Engineer: The target is an SHSP domain-containing protein from Planctomycetia, possibly just one domain: MNALLPHPFARQLDQFFDTLGGLSPQGLSRVARAAVPAVNVWQDTANVYVEAEVPGVPADSIEVSYENGTLTIEATIPEQVKEIKNATFLHRERVSGAVTRSLTINENIDRDQITAESHNGVLLVRLPKHTAAQPRKIAVAPAR

The starting binder is a nanobody, numbered sequentially along its chain: EVQLVESGGGLVQAGGSLRLSCVASGIPFDRHSQAWYRQPPGNERDWVATIGRRKIHYADSVKGRFTVSRDNAKNTLYLQMNSLEPEDTATYYCWDVRNQIWGQGTLVTVSS

Predicted starting complex, target first:
């Protein structure tokens, strides 16, 4: 038994799998759509940041929500290929249509201060941590 | 338990119209985006339209002919399909984006 990776990786994998939600349709249970949109997550002392790739998606086509410690990003990716007479796909990997990504944030977040902006096909969500009380310096008046 | 049930499919002549419905149980539709997809016989499932909280999106192949709407009080998603063409023949699926749940599908056949 090896407890060196006690399942932080397993929680990430659970969020990447859509097999539980996609098992009802025949023949679609193997589609690995958990990686769309692709994300990076990082933090500093004040914030958690989530960066998502949303190329070609206008800001009004992105919906971001935070509930019960879970950040959810929904986007509608427009079709990349305009209707062209007699065109057929030879290979089709780029996703279009509705996509979603949910991430569990293991920090205490000040939800009223969450911000999101999209620039050059990248969505950046800033989740401020709810700061615990910091040590205060108490001013001492000189006595003489 | 979340379930999506589509209805309204059938056989229609080219140029005709149909209205599809998708009734949800176990989730309120008004909090999340929903979409219509379709799977033509022998082909992959293709995106048709998405209705979110703020904006509605259509695939180029259906724009101007299809209209998606949602009745939040009835927890029902609609797809009004006009000017149908034989290429619109497919099984149409309702999709809840947040929960990633498909309905069972409803078959639409457009004859020449």

Where do they meet?

Analyst: Along several target strands and adjoining loops, including acidic Asp60, Glu63 and Glu74 and the smaller Thr76, Ala98 and Thr100. All three binder CDR loops and part of its framework take part. Structures and binding changes alike are predictions from a model of each variant's interface, not measurements. Each mutant is compared with the reference, the best design so far.

Engineer: Binder Ser33, in CDR1, hydrogen-bonds to target Glu74 through both backbone and side chain. In which direction does S33G push binding?

Analyst: Sharply downward, in the prediction. No reliable bound arrangement emerges. Glycine removes the hydroxyl and may also loosen the loop.

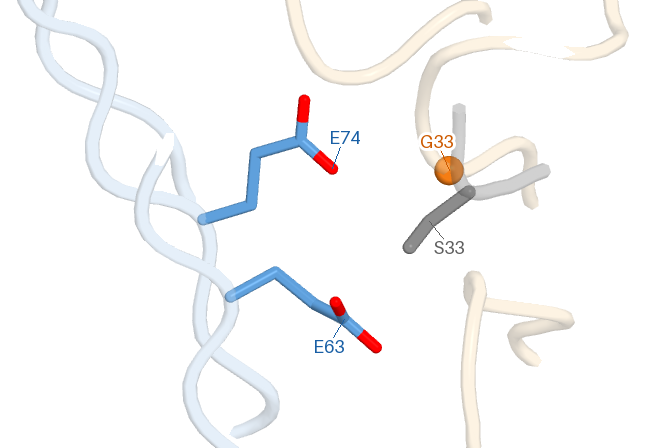
S33G near target Glu63 and Glu74, with the old side chain gray, the new one orange and target residues blue. Each close-up shows one of several predicted models, with close polar atoms joined by dashes; the text counts only contacts that most of the models share.

Engineer: Binder Gly52, in CDR2, grazes target Glu63, while Ile101, in CDR3, has no lasting contact. Does G52K with I101Y raise, lower or preserve binding?

Analyst: It lowers predicted binding greatly, leaving the binder's placement uncertain. Lysine may fit poorly despite the nearby acid, but either swap could be responsible.

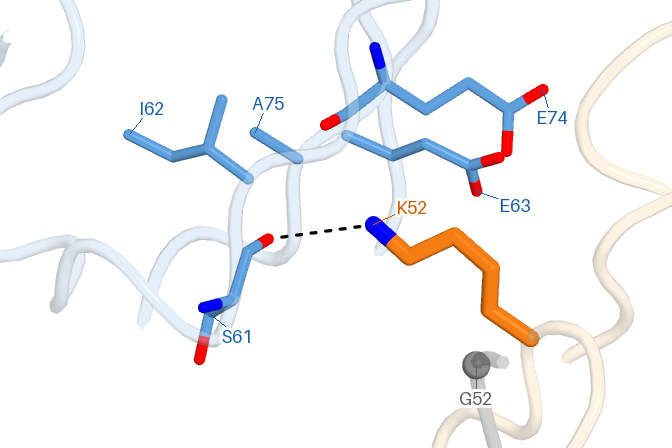
G52K beside target Ser61, Glu63, Glu74 and Ala75.

Engineer: In CDR2, binder Thr50 brushes target Thr76 and Ala98. Binder Arg54 lies against target Asp60 and hydrogen-bonds to the backbone of Ala59 and Ile62. Tell me plainly whether T50I with R54N helps or harms.

Analyst: Neither, really, as modelled, so the reference stays. Ile50 covers target Thr76, Gly97 and Ala98, and Asn54 makes a backbone hydrogen bond to target Glu63. Binder Trp47 gains a bond to target Ser96 but leaves Thr76, and binder Tyr37 loses its bond to target Ala98. Gains and losses may cancel.

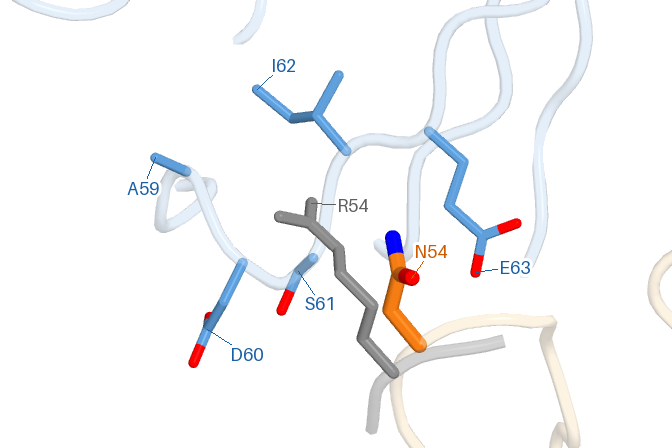
R54N alongside target Ala59 through Glu63.

Engineer: Binder Arg98, in CDR3, rests against target Thr72. Would R98Q hurt how the binder sticks?

Analyst: Yes, it's predicted to hurt. The complex is too uncertain to show why, though arginine's reach or charge may suit this acidic surface.

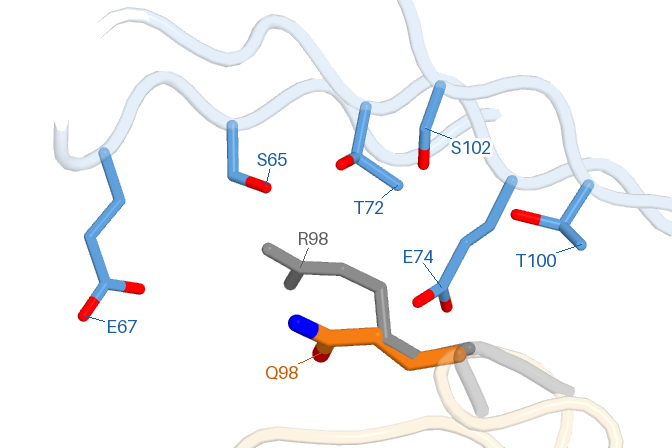
R98Q laid onto the reference's pose, near target Glu67, Thr72, Glu74 and Thr100.

Engineer: Back to binder Gly52, skimming target Glu63, and Ile101, with no steady partner. Which way does G52K with I101T push binding?

Analyst: Far downward, by the model, with no trustworthy placement. Two different replacements at 101 give the same result, which casts suspicion on the shared lysine without isolating it.

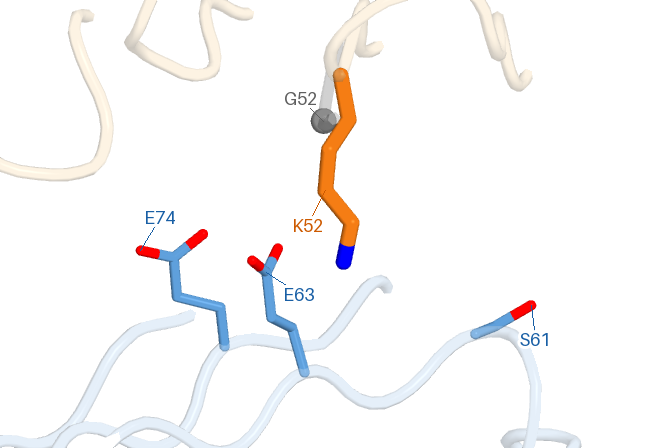
G52K with target Ser61, Glu63 and Glu74.

Engineer: Binder Val97, in CDR3, touches target Glu74, Ala98 and Thr100. Does V97S, together with G52M beside target Glu63, raise, lower or preserve binding?

Analyst: It raises predicted binding greatly, and this mutant becomes the reference. The binder shifts, with Met52 spanning target Ser61, Glu63, Glu74 and Ala75, and Ser97 hydrogen-bonding to target Glu74 and Thr100. Binder His32 and Trp95 gain packing, while Arg54 loses its bonds to the target backbone. Methionine plausibly fills empty space while serine satisfies polar neighbors, but the credit can't be divided.

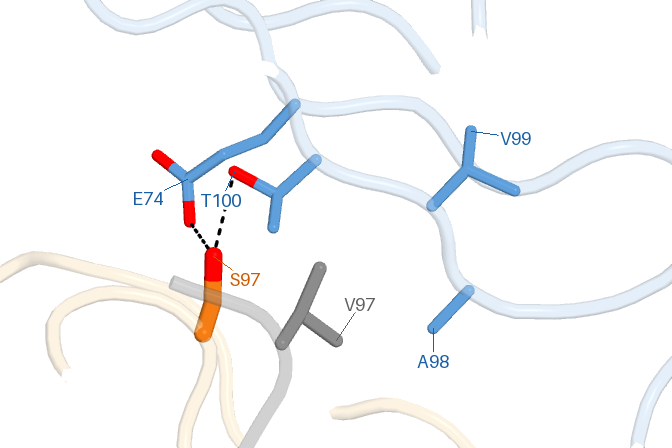
V97S among target Glu74, Ala98, Val99 and Thr100.

Engineer: Binder Arg31, in CDR1, just reaches target Glu63, and binder His57, in CDR2, sits against target Ser61 and Thr76. Does R31D with H57K help or harm?

Analyst: It harms predicted binding. Lys57 forms a salt bridge with target Asp60, but binder Lys55 loses its own. In the shifted complex, Asp31 approaches target Glu67, and the binder's Asp60 approaches target Glu83. Repulsion may outweigh what Lys57 adds.

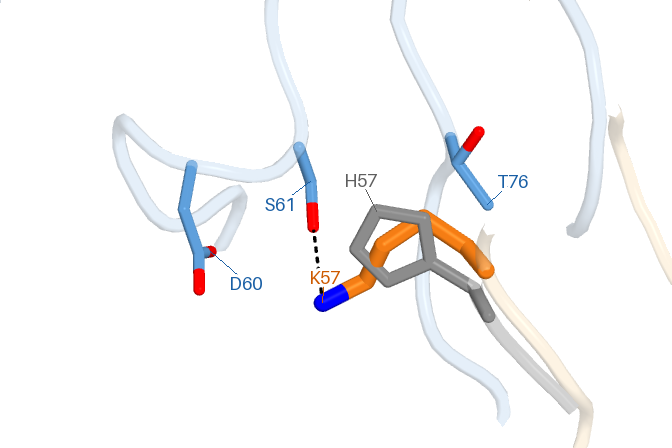
H57K with target Asp60, Ser61 and Thr76.

Engineer: Binder Met52 lies across target Ser61, Glu63, Glu74 and Ala75, and its CDR2 neighbor Lys55 pairs with target Asp60. Would M52R with K55Y hurt?

Analyst: Yes, it's predicted to hurt badly. The binder finds no convincing position. Tyrosine cannot keep the salt bridge, and arginine may be hard to accommodate in methionine's place.

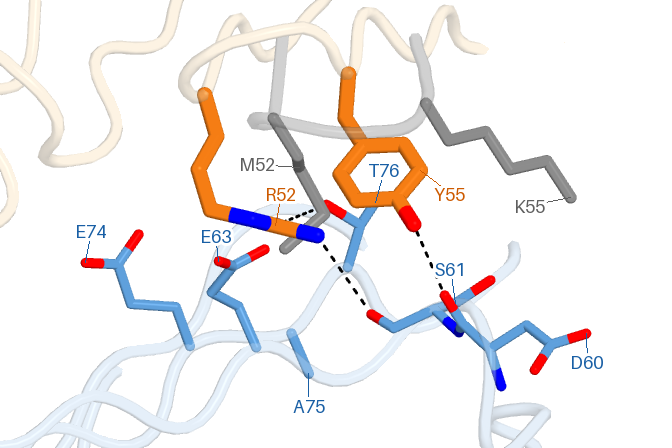
M52R and K55Y near target Asp60, Ser61, Glu63 and Glu74.

Engineer: Binder Ser33 bonds to target Glu74, and binder Trp95, in CDR3, leans on target Ala98 and Thr100. In which direction does S33H with W95T move binding?

Analyst: Steeply downward, as computed. His33 still bonds to target Glu74, but Thr95 makes no persistent contact. The binder moves, and its Ser97 loses the bond to target Thr100. Losing the broad tryptophan ring may be the cause, though histidine's bulk could contribute.

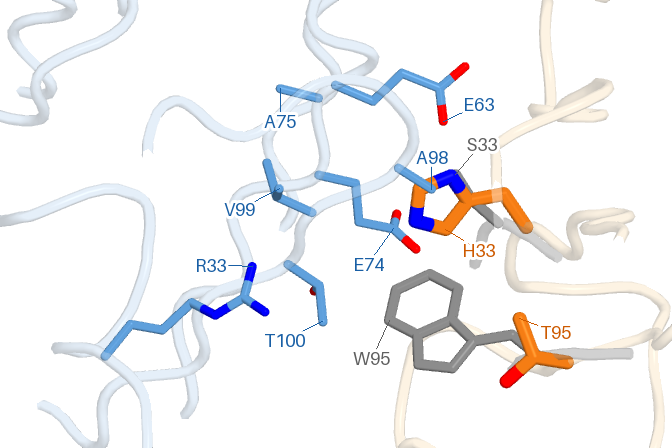
S33H and W95T with target Glu74, Ala98 and Thr100.

Engineer: Binder Met52 reaches from target Ser61 and Glu63 to Glu74 and Ala75, while binder His57 meets target Ser61 and Thr76. Plainly, does M52L with H57Y help or harm?

Analyst: It harms predicted binding severely, and no dependable complex emerges. Branched leucine may lack methionine's flexible fit, or tyrosine may be too large.

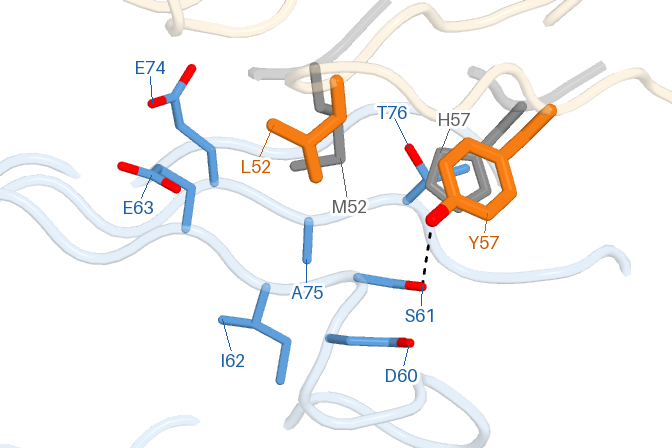
M52L and H57Y beside target Ser61, Glu63, Glu74 and Thr76.

Engineer: In this reference, binder Arg98 forms a salt bridge with target Glu67, and binder Gln100, also in CDR3, touches target Thr100. Does R98N with Q100E raise, lower or preserve binding?

Analyst: It's expected to lower it. Glu100 keeps its contact, but Asn98 has no steady partner, and binder Ser97 loses its bond to target Thr100. As with R98Q, a less positive CDR3 may suit the acidic site less well.

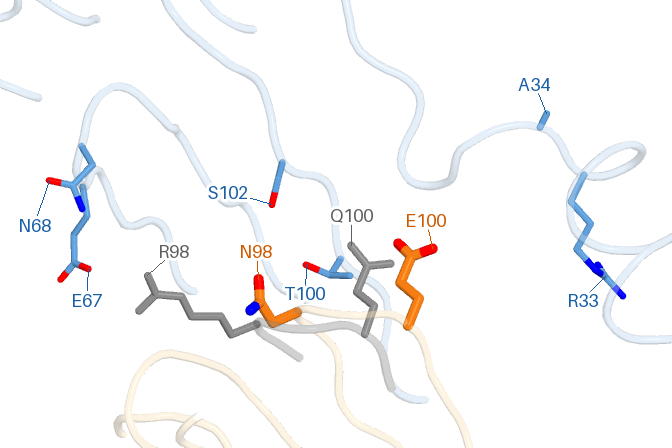
R98N and Q100E near target Glu67, Asn68, Thr100 and Ser102.

Engineer: Binder Thr50 now rests on target Ala98. Binder Arg53, in CDR2, holds target Glu63 by packing, a salt bridge and a backbone hydrogen bond. Would T50V with R53S hurt?

Analyst: No, it's actually predicted to help, and both swaps join the reference. Val50 touches target Thr76 as well as Ala98. Ser53 keeps the backbone bond to target Glu63 and adds one from its hydroxyl. The binder resettles, bringing its Trp47 onto target Ser96. A closer fit may repay the lost salt bridge, though neither swap is isolated.

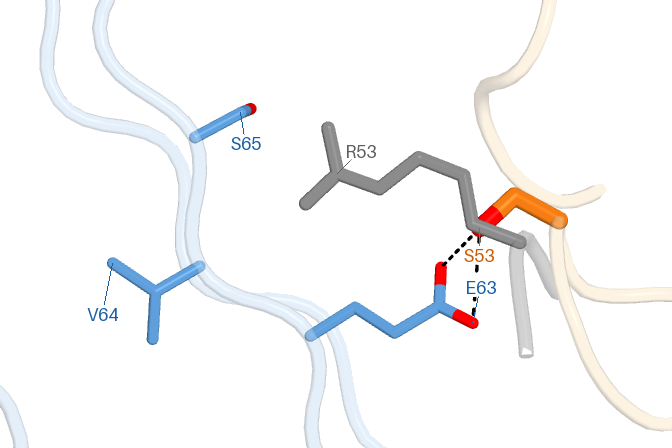
R53S beside target Glu63, Val64 and Ser65.

Engineer: Binder Met52 has two target acids among its contacts, Glu63 and Glu74. Which way does M52K alone push binding?

Analyst: Strongly downward, in the prediction, with no credible placement. Here the lysine itself is responsible. Burying its charge probably costs more than the nearby acids return, which also fits the earlier lysine and arginine mutants.

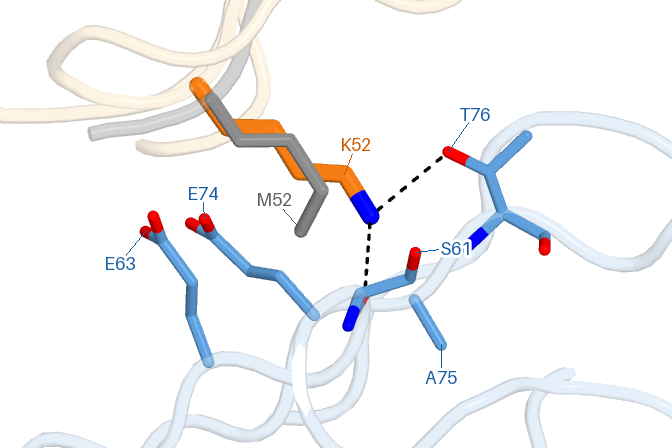
M52K among target Ser61, Glu63, Glu74 and Ala75.

Engineer: Binder Ser53 bonds to target Glu63 through backbone and hydroxyl. Does S53A raise, lower or preserve binding?

Analyst: It roughly preserves predicted binding, and the reference keeps serine. Ala53 retains the backbone bond despite a shift in the complex, suggesting the hydroxyl is dispensable.

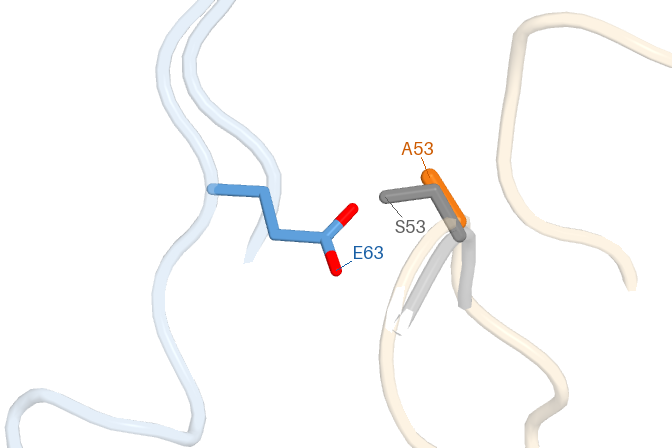
S53A next to target Glu63.

Engineer: Binder His32, in CDR1, lies against target Glu74. Does H32L help or harm?

Analyst: It helps, by the model, and is kept. Leu32 contacts target Thr72 as well as Glu74. As the binder shifts, its framework residues Tyr37 and Asp46 gain hydrogen bonds to target Ser96, and its Trp47 trades a bond there for one to target Ile77's backbone. Binder Trp95 loses packing against target Ala98, and binder Ser97 its bond to target Glu74. Leucine may fit the nonpolar parts of its neighbors better, though the repositioning could matter too.

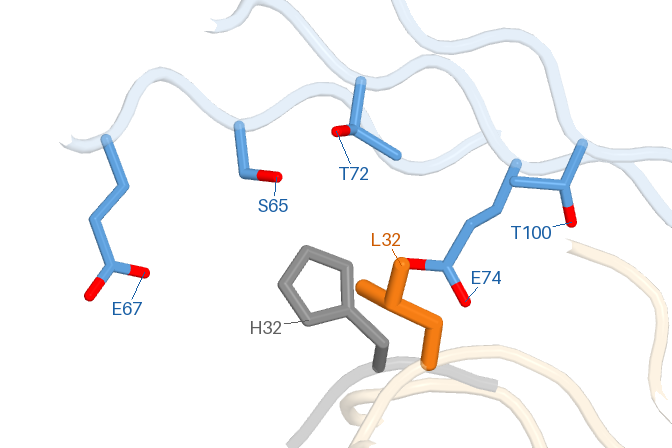
H32L near target Glu67, Thr72 and Glu74.

Engineer: Which design comes out best overall?

Analyst: The one carrying H32L, T50V, G52M, R53S and V97S, predicted to bind far better than the start, with a confidently modelled interface: EVQLVESGGGLVQAGGSLRLSCVASGIPFDRLSQAWYRQPPGNERDWVAVIMSRKIHYADSVKGRFTVSRDNAKNTLYLQMNSLEPEDTATYYCWDSRNQIWGQGTLVTVSS

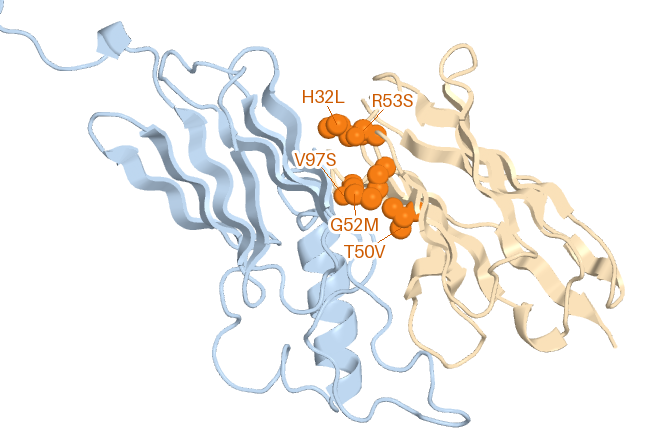
The whole final complex, with the target pale blue, the binder pale orange and side chains that differ from the start as orange spheres.

Engineer: So what does this target want from a binder?

Analyst: The predictions favor uncharged packing at the center, despite the site's acidity. Binder Met52 lies across target Glu63 and Glu74, Leu32 against target Thr72 and Glu74, and Val50 over target Thr76, Gly97 and Ala98. They also favor small hydrogen-bonding side chains at binder 33 and 97, facing target Glu74 and Thr100 respectively, while 53 accepts serine or alanine. Of the retained swaps, only H32L shows its benefit alone.

Around that center, binder Tyr37, Asp46 and Trp47 supply framework contacts. The predictions favor keeping binder Arg98 and, on evidence from paired swaps, Lys55, His57 and Trp95. They argue against glycine at 33 and lysine at 52 and, less certainly, against arginine or leucine at 52 and new acids at 31 or 100.